# A nanobody against Fe2+ transport system protein A

How does a binder grip a patch made largely of methionine, tyrosine and glycine, with a few polar and charged residues around it? Methionine and tyrosine offer broad surfaces for packing, while glycine has no side chain and leaves the backbone exposed. A partner has to cover the nonpolar parts without stranding polar groups away from water.

The target is Fe2+ transport system protein A from Rhodospirillales, and the binder is a 122-residue nanobody. All the structures here are predictions, and every effect on binding is computed from them rather than measured.

Target sequence: MIDDCNDCCGDTKNDKTLADLKAGEQSTIICISGDDSLKRRLSSMGVVKGTQISLDRKAPLGDPRAYELMGYKLSLRQAEAKQIVIEG

Starting nanobody: QVQLQESGGGLVQAGGSLRLSCAASGRTSSIIPMGWFRQAPGKEREFVAAVNWRNGRIYNADSVKGRFTISRDNAKNTVSLQMNSLKPEDTAVYYCAAFAYDYDYDAYELYWGQGTQVTVSS

This is the structural model for those sequences.
Amino acid sequence: MIDDCNDCCGDTKNDKTLADLKAGEQSTIICISGDDSLKRRLSSMGVVKGTQISLDRKAPLGDPRAYELMGYKLSLRQAEAKQIVIEG
Amino acid sequence: QVQLQESGGGLVQAGGSLRLSCAASGRTSSIIPMGWFRQAPGKEREFVAAVNWRNGRIYNADSVKGRFTISRDNAKNTVSLQMNSLKPEDTAVYYCAAFAYDYDYDAYELYWGQGTQVTVSS
């Protein structure tokens, strides 16, 4: 597999990610910084650029956490959520 | 358990309009959101628009806001996307998607259509 990162978000060190989203907050996905396997899995679940995503006001603390997009819930592990860049 | 069929794609000049339609069949009573995504060659799939069938809420990506309008047709199992003021950057395969209950997984899953090509020439 070639390490050509055409869909990479660039340097995400200081970017806000889904892991930083607080209960009751909503944001829009900018890009996914993970590998192609993660990108394909997230894409099949609608987790792509432009999708609005939120963390339920009463979401349980811990890992994984339940997010909501377009009226349905999706559990994501925090290791995955750290690779989902969102608008600040 | 849910099948989605897109129609209405084609070739159109910039500034023109197209109307996409998507019919859902099978076990459609559990659909919550239904809408559209798109993928241009060599690019990642991106969200376009969706409607929540339970409460009527409409979601639009910023890139198409004011130009595309999603609606439910009189047939309850159909959504349409009116695309106006089309630009070459709207060229993509447009996929219908619906979130519905899957009895094999005992969970809600996102179902996808086969896609319909929209090409906007300059």

Numbering runs sequentially along each chain and follows no antibody scheme. At the start, the nanobody's framework supplies much of the interface. Its Phe37 lies against target Gly46, Val48 and Met70, while its Phe47 covers target Gly50, Thr51 and Met70 and forms a backbone-to-backbone hydrogen bond with target Lys49. The three variable loops, CDR1 to CDR3, add further contacts. Substitutions are always in the nanobody, and each design is compared with the template, meaning the best design so far.

1. The first design combines P33G in CDR1, N52Y in CDR2 and F99L in CDR3. Pro33 rests on target Met70 and Tyr72, Asn52 grazes target Met70 and Gly71, and Phe99 lies against target Tyr72. Predicted binding is greatly reduced, and the starting nanobody remains the template. No reliable complex emerges. Shrinking two contact residues while enlarging a third may spoil the fit, but their effects cannot be separated.

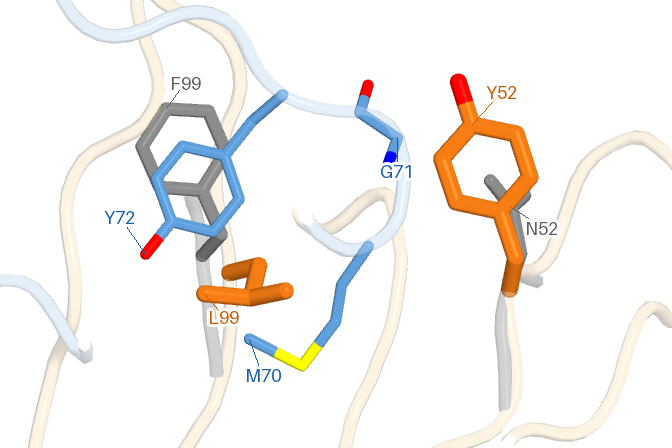
N52Y and F99L are laid onto the template's pose near target Met70, Gly71 and Tyr72, with old side chains in gray, new ones in orange and target residues in blue. Each close-up shows one of several predicted models, with close polar atoms joined by dashes; the text goes by what most predictions agree on, which may be fewer bonds.

2. A107K puts a long, positively charged side chain in CDR3, where Ala107 has no lasting contact with the target. Predicted affinity increases, and this design becomes the template. Lys107 makes no consistent contact either, so the interface does not explain the gain.

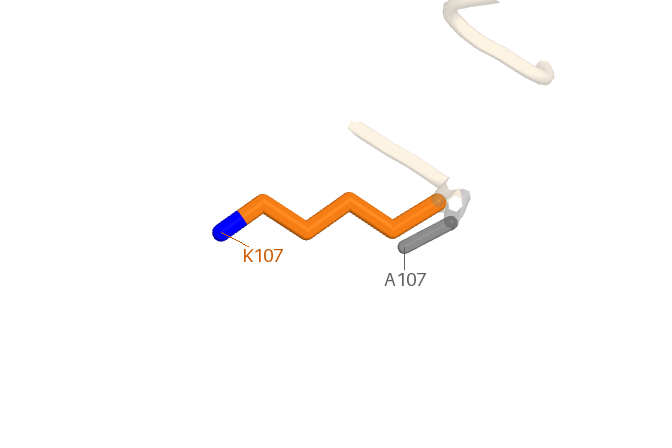
A107K is shown with no target residue near enough to draw.

3. P33T, N52K and Y59H come together. Pro33 sits on target Met70 and Tyr72, Asn52 brushes target Met70 and Gly71, and Tyr59 in CDR2 leans on target Met70. The modelled interaction gets stronger, and all three are carried forward. Thr33 packs against target Met70 and hydrogen-bonds to its backbone, His59 meets target Gln52, and Lys52 has no stable partner. The nanobody's Ile32, Phe99 and Tyr108 also gain contacts with target Gly71, Met70 and Tyr72, respectively. Unlike proline, threonine can donate a hydrogen bond, which plausibly suits this exposed backbone, though the credit belongs to the set.

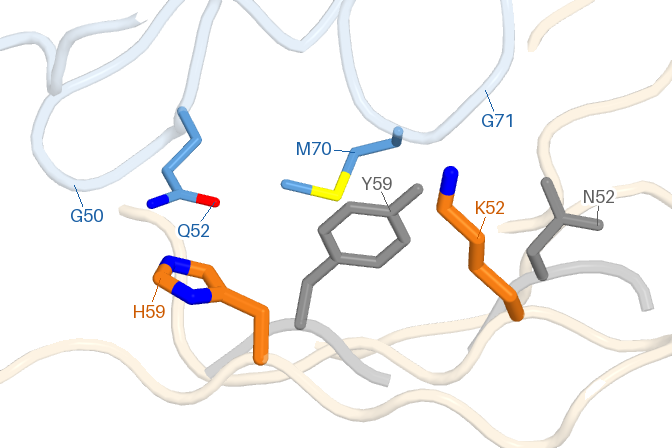
Y59H and N52K appear beside target Gly50, Gln52, Met70 and Gly71.

4. Y108M replaces a CDR3 ring that lies against target Tyr72 and Lys73. Computed binding goes down sharply, so Tyr108 stays. Met108 still reaches target Tyr72 but loses Lys73. A flexible chain may be a poor stand-in for a flat, rigid ring.

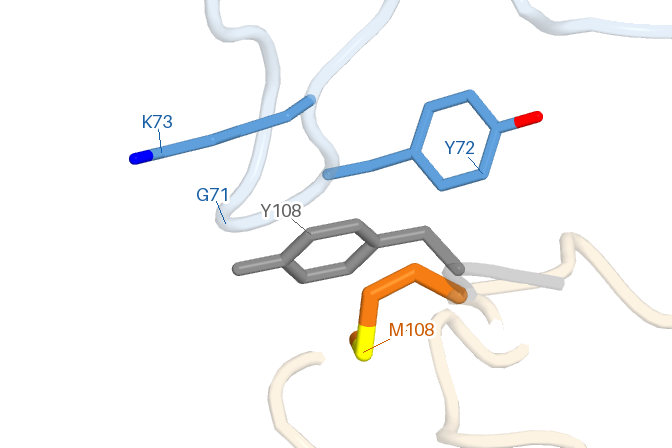
Y108M is shown with target Gly71, Tyr72 and Lys73.

5. Y108R exchanges the same tyrosine, with its contacts to target Tyr72 and Lys73, for a cation. Predicted affinity decreases steeply, and the template is kept. Arg108 touches target Tyr72 and hydrogen-bonds to the backbone of Gly71, but the Lys73 contact disappears. Positive charge near that lysine may be unfavorable, although the similar result with neutral methionine points more toward loss of the ring.

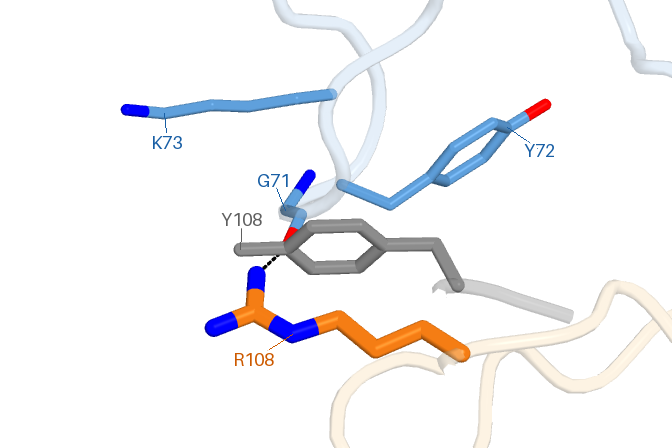
Y108R is shown with target Gly71, Tyr72 and Lys73.

6. L110P changes a CDR3 leucine that rests on target Met45. Predicted binding is improved, and Pro110 joins the template. Proline keeps the Met45 contact, and the nanobody's Phe99 now also reaches target Gly46. Because proline restricts its own backbone, it may hold the loop in a shape that fits this surface.

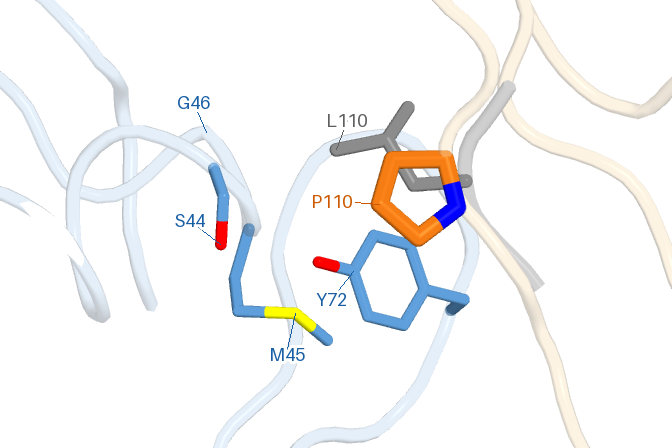
L110P appears near target Ser44, Met45, Gly46 and Tyr72.

7. This design carries H59Y, F99I and Y105T. His59 hydrogen-bonds to target Gln52, Phe99 covers target Gly46, Met70 and Tyr72, and Tyr105 in CDR3 has no regular contact. Predicted binding is essentially unchanged, and none of the three is adopted. Tyr59 packs against target Met70 and Gly71, Ile99 meets target Met45 and Tyr72, and Thr105 stays clear. The nanobody's Tyr59 and Lys52 both hydrogen-bond to the backbone of target Gly71, and its Asn60 gains a hydrogen bond to target Gln52, while its Ile32 loses Gly71. Gains and losses may roughly cancel.

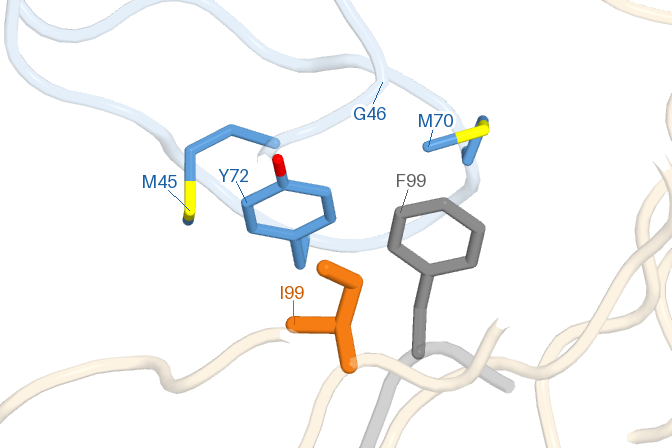
F99I is shown among target Met45, Gly46, Met70 and Tyr72.

8. K52F places an aromatic ring where Lys52 only skims target Gly71. The modelled interaction gets much weaker, and Lys52 is retained. The nanobody adopts a different pose, with Phe52 against target Arg40 and Ser43. A bulky hydrophobic ring may fit poorly at this edge of the original interface.

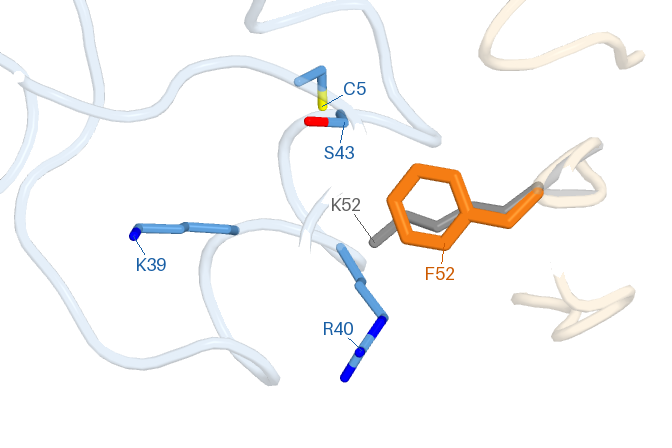
K52F appears near target Cys5, Lys39, Arg40 and Ser43, with the template laid onto the new pose.

9. K52T, F99S and Y108F are made together. Lys52 grazes target Gly71, Phe99 spans target Gly46, Met70 and Tyr72, and Tyr108 lies on target Tyr72. Computed binding goes down a long way, leaving the template in place. In a changed pose, Thr52 meets target Asp4, Ser99 hydrogen-bonds to the backbone of target Gly50, and Phe108 lies among target Thr28, Ile30, Gly50 and Glu87. Losing the large nonpolar side chain at 99 is a plausible cause, but it is not isolated.

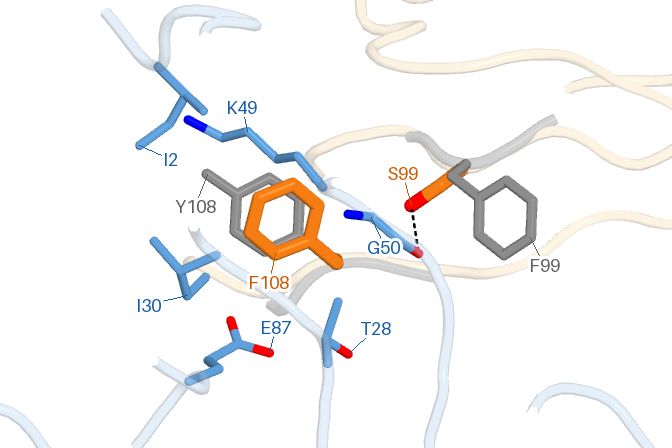
Y108F and F99S appear near target Ile2, Thr28, Ile30, Lys49, Gly50 and Glu87, with the template laid onto the new pose.

10. Next come T33M, K52R and Y108E. Thr33 packs and hydrogen-bonds at target Met70, Lys52 lightly touches target Gly71, and Tyr108 rests on target Tyr72. Predicted affinity decreases greatly, and all three are dropped. The complex has no dependable pose. Both the threonine hydroxyl and the ring at 108 are gone, and either loss could contribute.

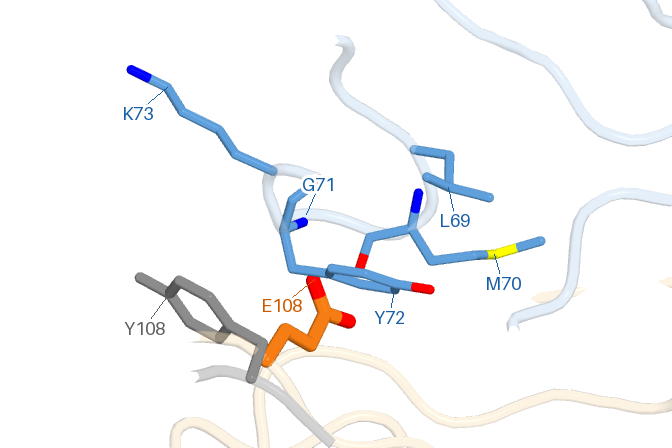
Y108E is laid onto the template's pose beside target Leu69, Met70, Gly71, Tyr72 and Lys73.

11. I32V, W53I and F99I alter one residue in each loop. Ile32 contacts target Gly71, Trp53 has no persistent contact, and Phe99 covers target Gly46, Met70 and Tyr72. Computed binding goes up, making this the new template. Val32 just brushes target Met70 and Gly71, Ile53 stays off the target, and Ile99 packs against Met70 and Tyr72. The nanobody's Pro110 now reaches target Tyr72, and its Trp112 reaches target Gly46. Smaller side chains may let the surfaces settle together, but F99I also appears in design 7 without a net gain and cannot be credited alone.

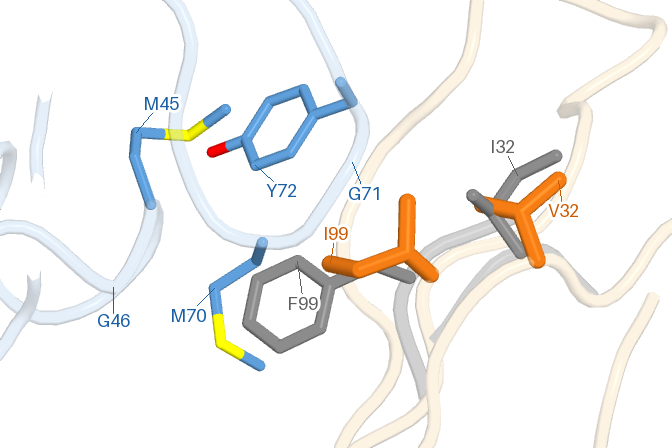
F99I and I32V are shown with target Met45, Gly46, Met70, Gly71 and Tyr72.

12. Y108I changes a tyrosine that now makes only glancing contact with target Tyr72. Predicted binding is severely reduced, so the tyrosine remains. No credible complex is obtained. So light a contact does not explain the loss, and the ring may also support the shape of CDR3.

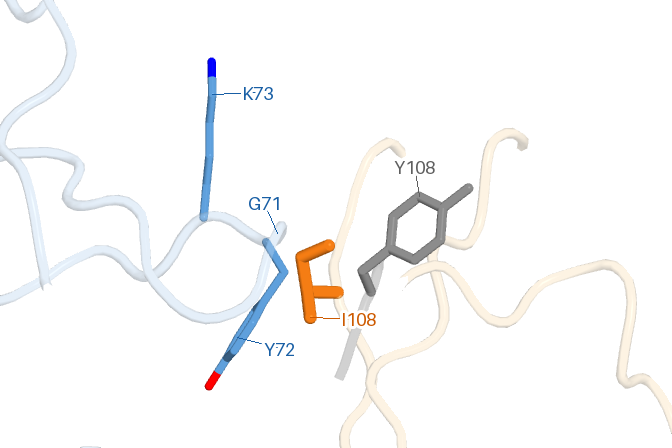
Y108I is laid onto the template's pose near target Gly71, Tyr72 and Lys73.

13. Y108F, E109K and P110I rewrite three neighbors in CDR3. Tyr108 grazes target Tyr72, Glu109 has no consistent partner, and Pro110 sits against target Met45 and Tyr72. The modelled interaction is about as strong as before, and the template stands. Phe108 and Lys109 each brush target Tyr72, Ile110 contacts only Met45, and the nanobody's Phe47 and Ala50 lose target Met70. That phenylalanine is tolerated in this combination suggests the ring at 108 matters more than the hydroxyl.

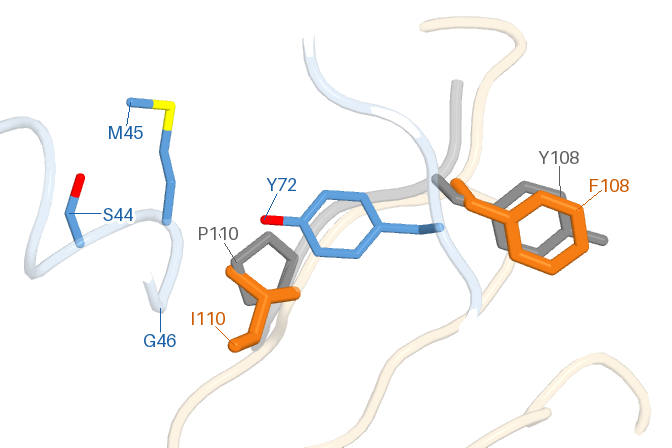
P110I and Y108F appear with target Ser44, Met45, Gly46 and Tyr72.

14. E109I removes a negative charge from a residue with no lasting target contact. Predicted affinity holds about level, and Glu109 is kept. Ile109 also stays off the target, and a new contact between the nanobody's Lys43 and target Asp7 brings no evident benefit. This side chain seems to contribute little.

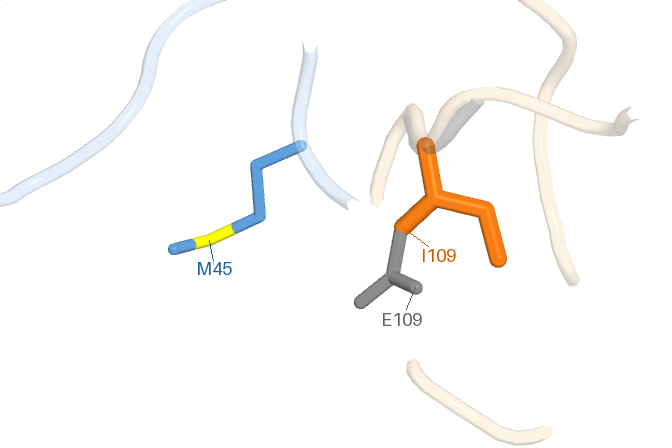
E109I is shown near target Met45.

15. T33M, H59L and P110E are combined. Thr33 holds target Met70 through packing and a hydrogen bond, His59 lies against target Gln52, and Pro110 touches target Met45 and Tyr72. The modelled interaction gets far weaker, and the set is discarded. No trustworthy pose is found. Methionine lacks the threonine hydroxyl, and glutamate would bring charge to a nonpolar contact, but neither substitution is tested alone.

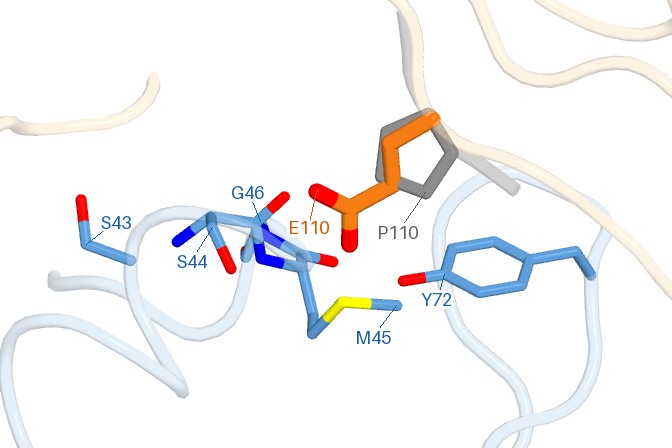
P110E is laid onto the template's pose near target Ser43, Ser44, Met45, Gly46 and Tyr72.

16. I99Y puts a phenol ring where Ile99 packs against target Met70 and Tyr72. Predicted binding is reduced, and Ile99 stays. Tyr99 keeps both contacts and adds a hydrogen bond to the backbone of target Met45. Since phenylalanine serves here in earlier templates, the cost may come from burying the hydroxyl, or from a tighter space after design 11.

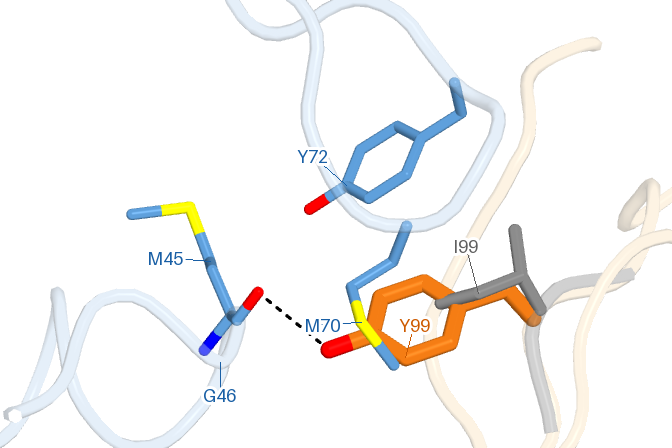
I99Y is shown among target Met45, Gly46, Met70 and Tyr72.

17. T33G removes the side chain of a residue that packs against target Met70 and hydrogen-bonds to its backbone. Computed binding goes down, so Thr33 is retained. Gly33 has no stable contact, and the nanobody's Phe47 also loses target Met70. This single substitution supports a role for threonine, though it cannot distinguish the hydrogen bond from packing or from glycine's added flexibility.

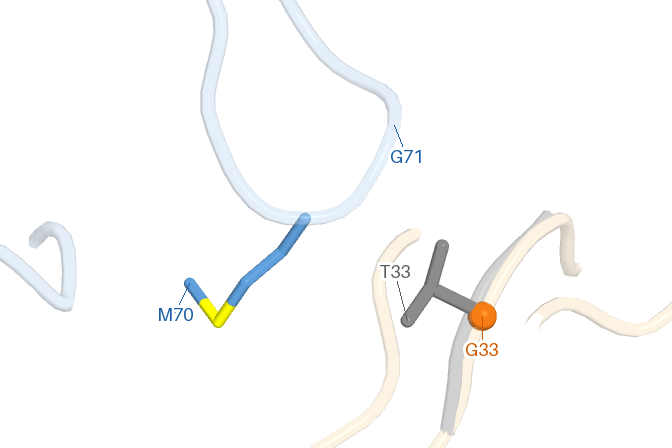
T33G appears beside target Met70 and Gly71.

The best design overall is design 11, whose predicted binding is greatly improved over the start and whose interface is modelled with confidence. It carries I32V, P33T, N52K, W53I, Y59H, F99I, A107K and L110P.

Final nanobody: QVQLQESGGGLVQAGGSLRLSCAASGRTSSIVTMGWFRQAPGKEREFVAAVKIRNGRIHNADSVKGRFTISRDNAKNTVSLQMNSLKPEDTAVYYCAAIAYDYDYDKYEPYWGQGTQVTVSS

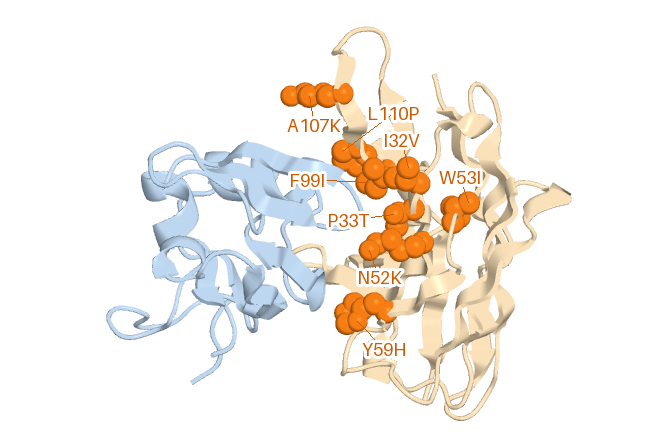
The whole final complex shows the target in pale blue and the nanobody in pale orange, with side chains that differ from the start as orange spheres.

The predictions favor a largely nonpolar surround for target Met70 and Tyr72, with polar contacts at the edges. The nanobody's Thr33, Phe37, Phe47, Ala50 and Ile99 enclose Met70, while its Ile99 and Pro110 meet Tyr72. Its Phe47 and Trp112 hydrogen-bond to the backbone of target Lys49 and Ser44, and its Glu44 forms a salt bridge with target Lys39. These framework residues are never substituted, so their importance is inferred from contacts alone.

In the loops, the models favor a small hydrogen-bonding side chain at 33, a nonpolar one such as isoleucine at 99, an aromatic ring at 108 and proline at 110, against target Met45. Lysine at 107 helps for reasons the contacts do not reveal, while 59 appears to accept histidine or tyrosine and 109 is permissive. The predictions argue against glycine at 33, phenylalanine at 52, tyrosine at 99 and nonaromatic residues at 108, even when the substitution adds a hydrogen bond.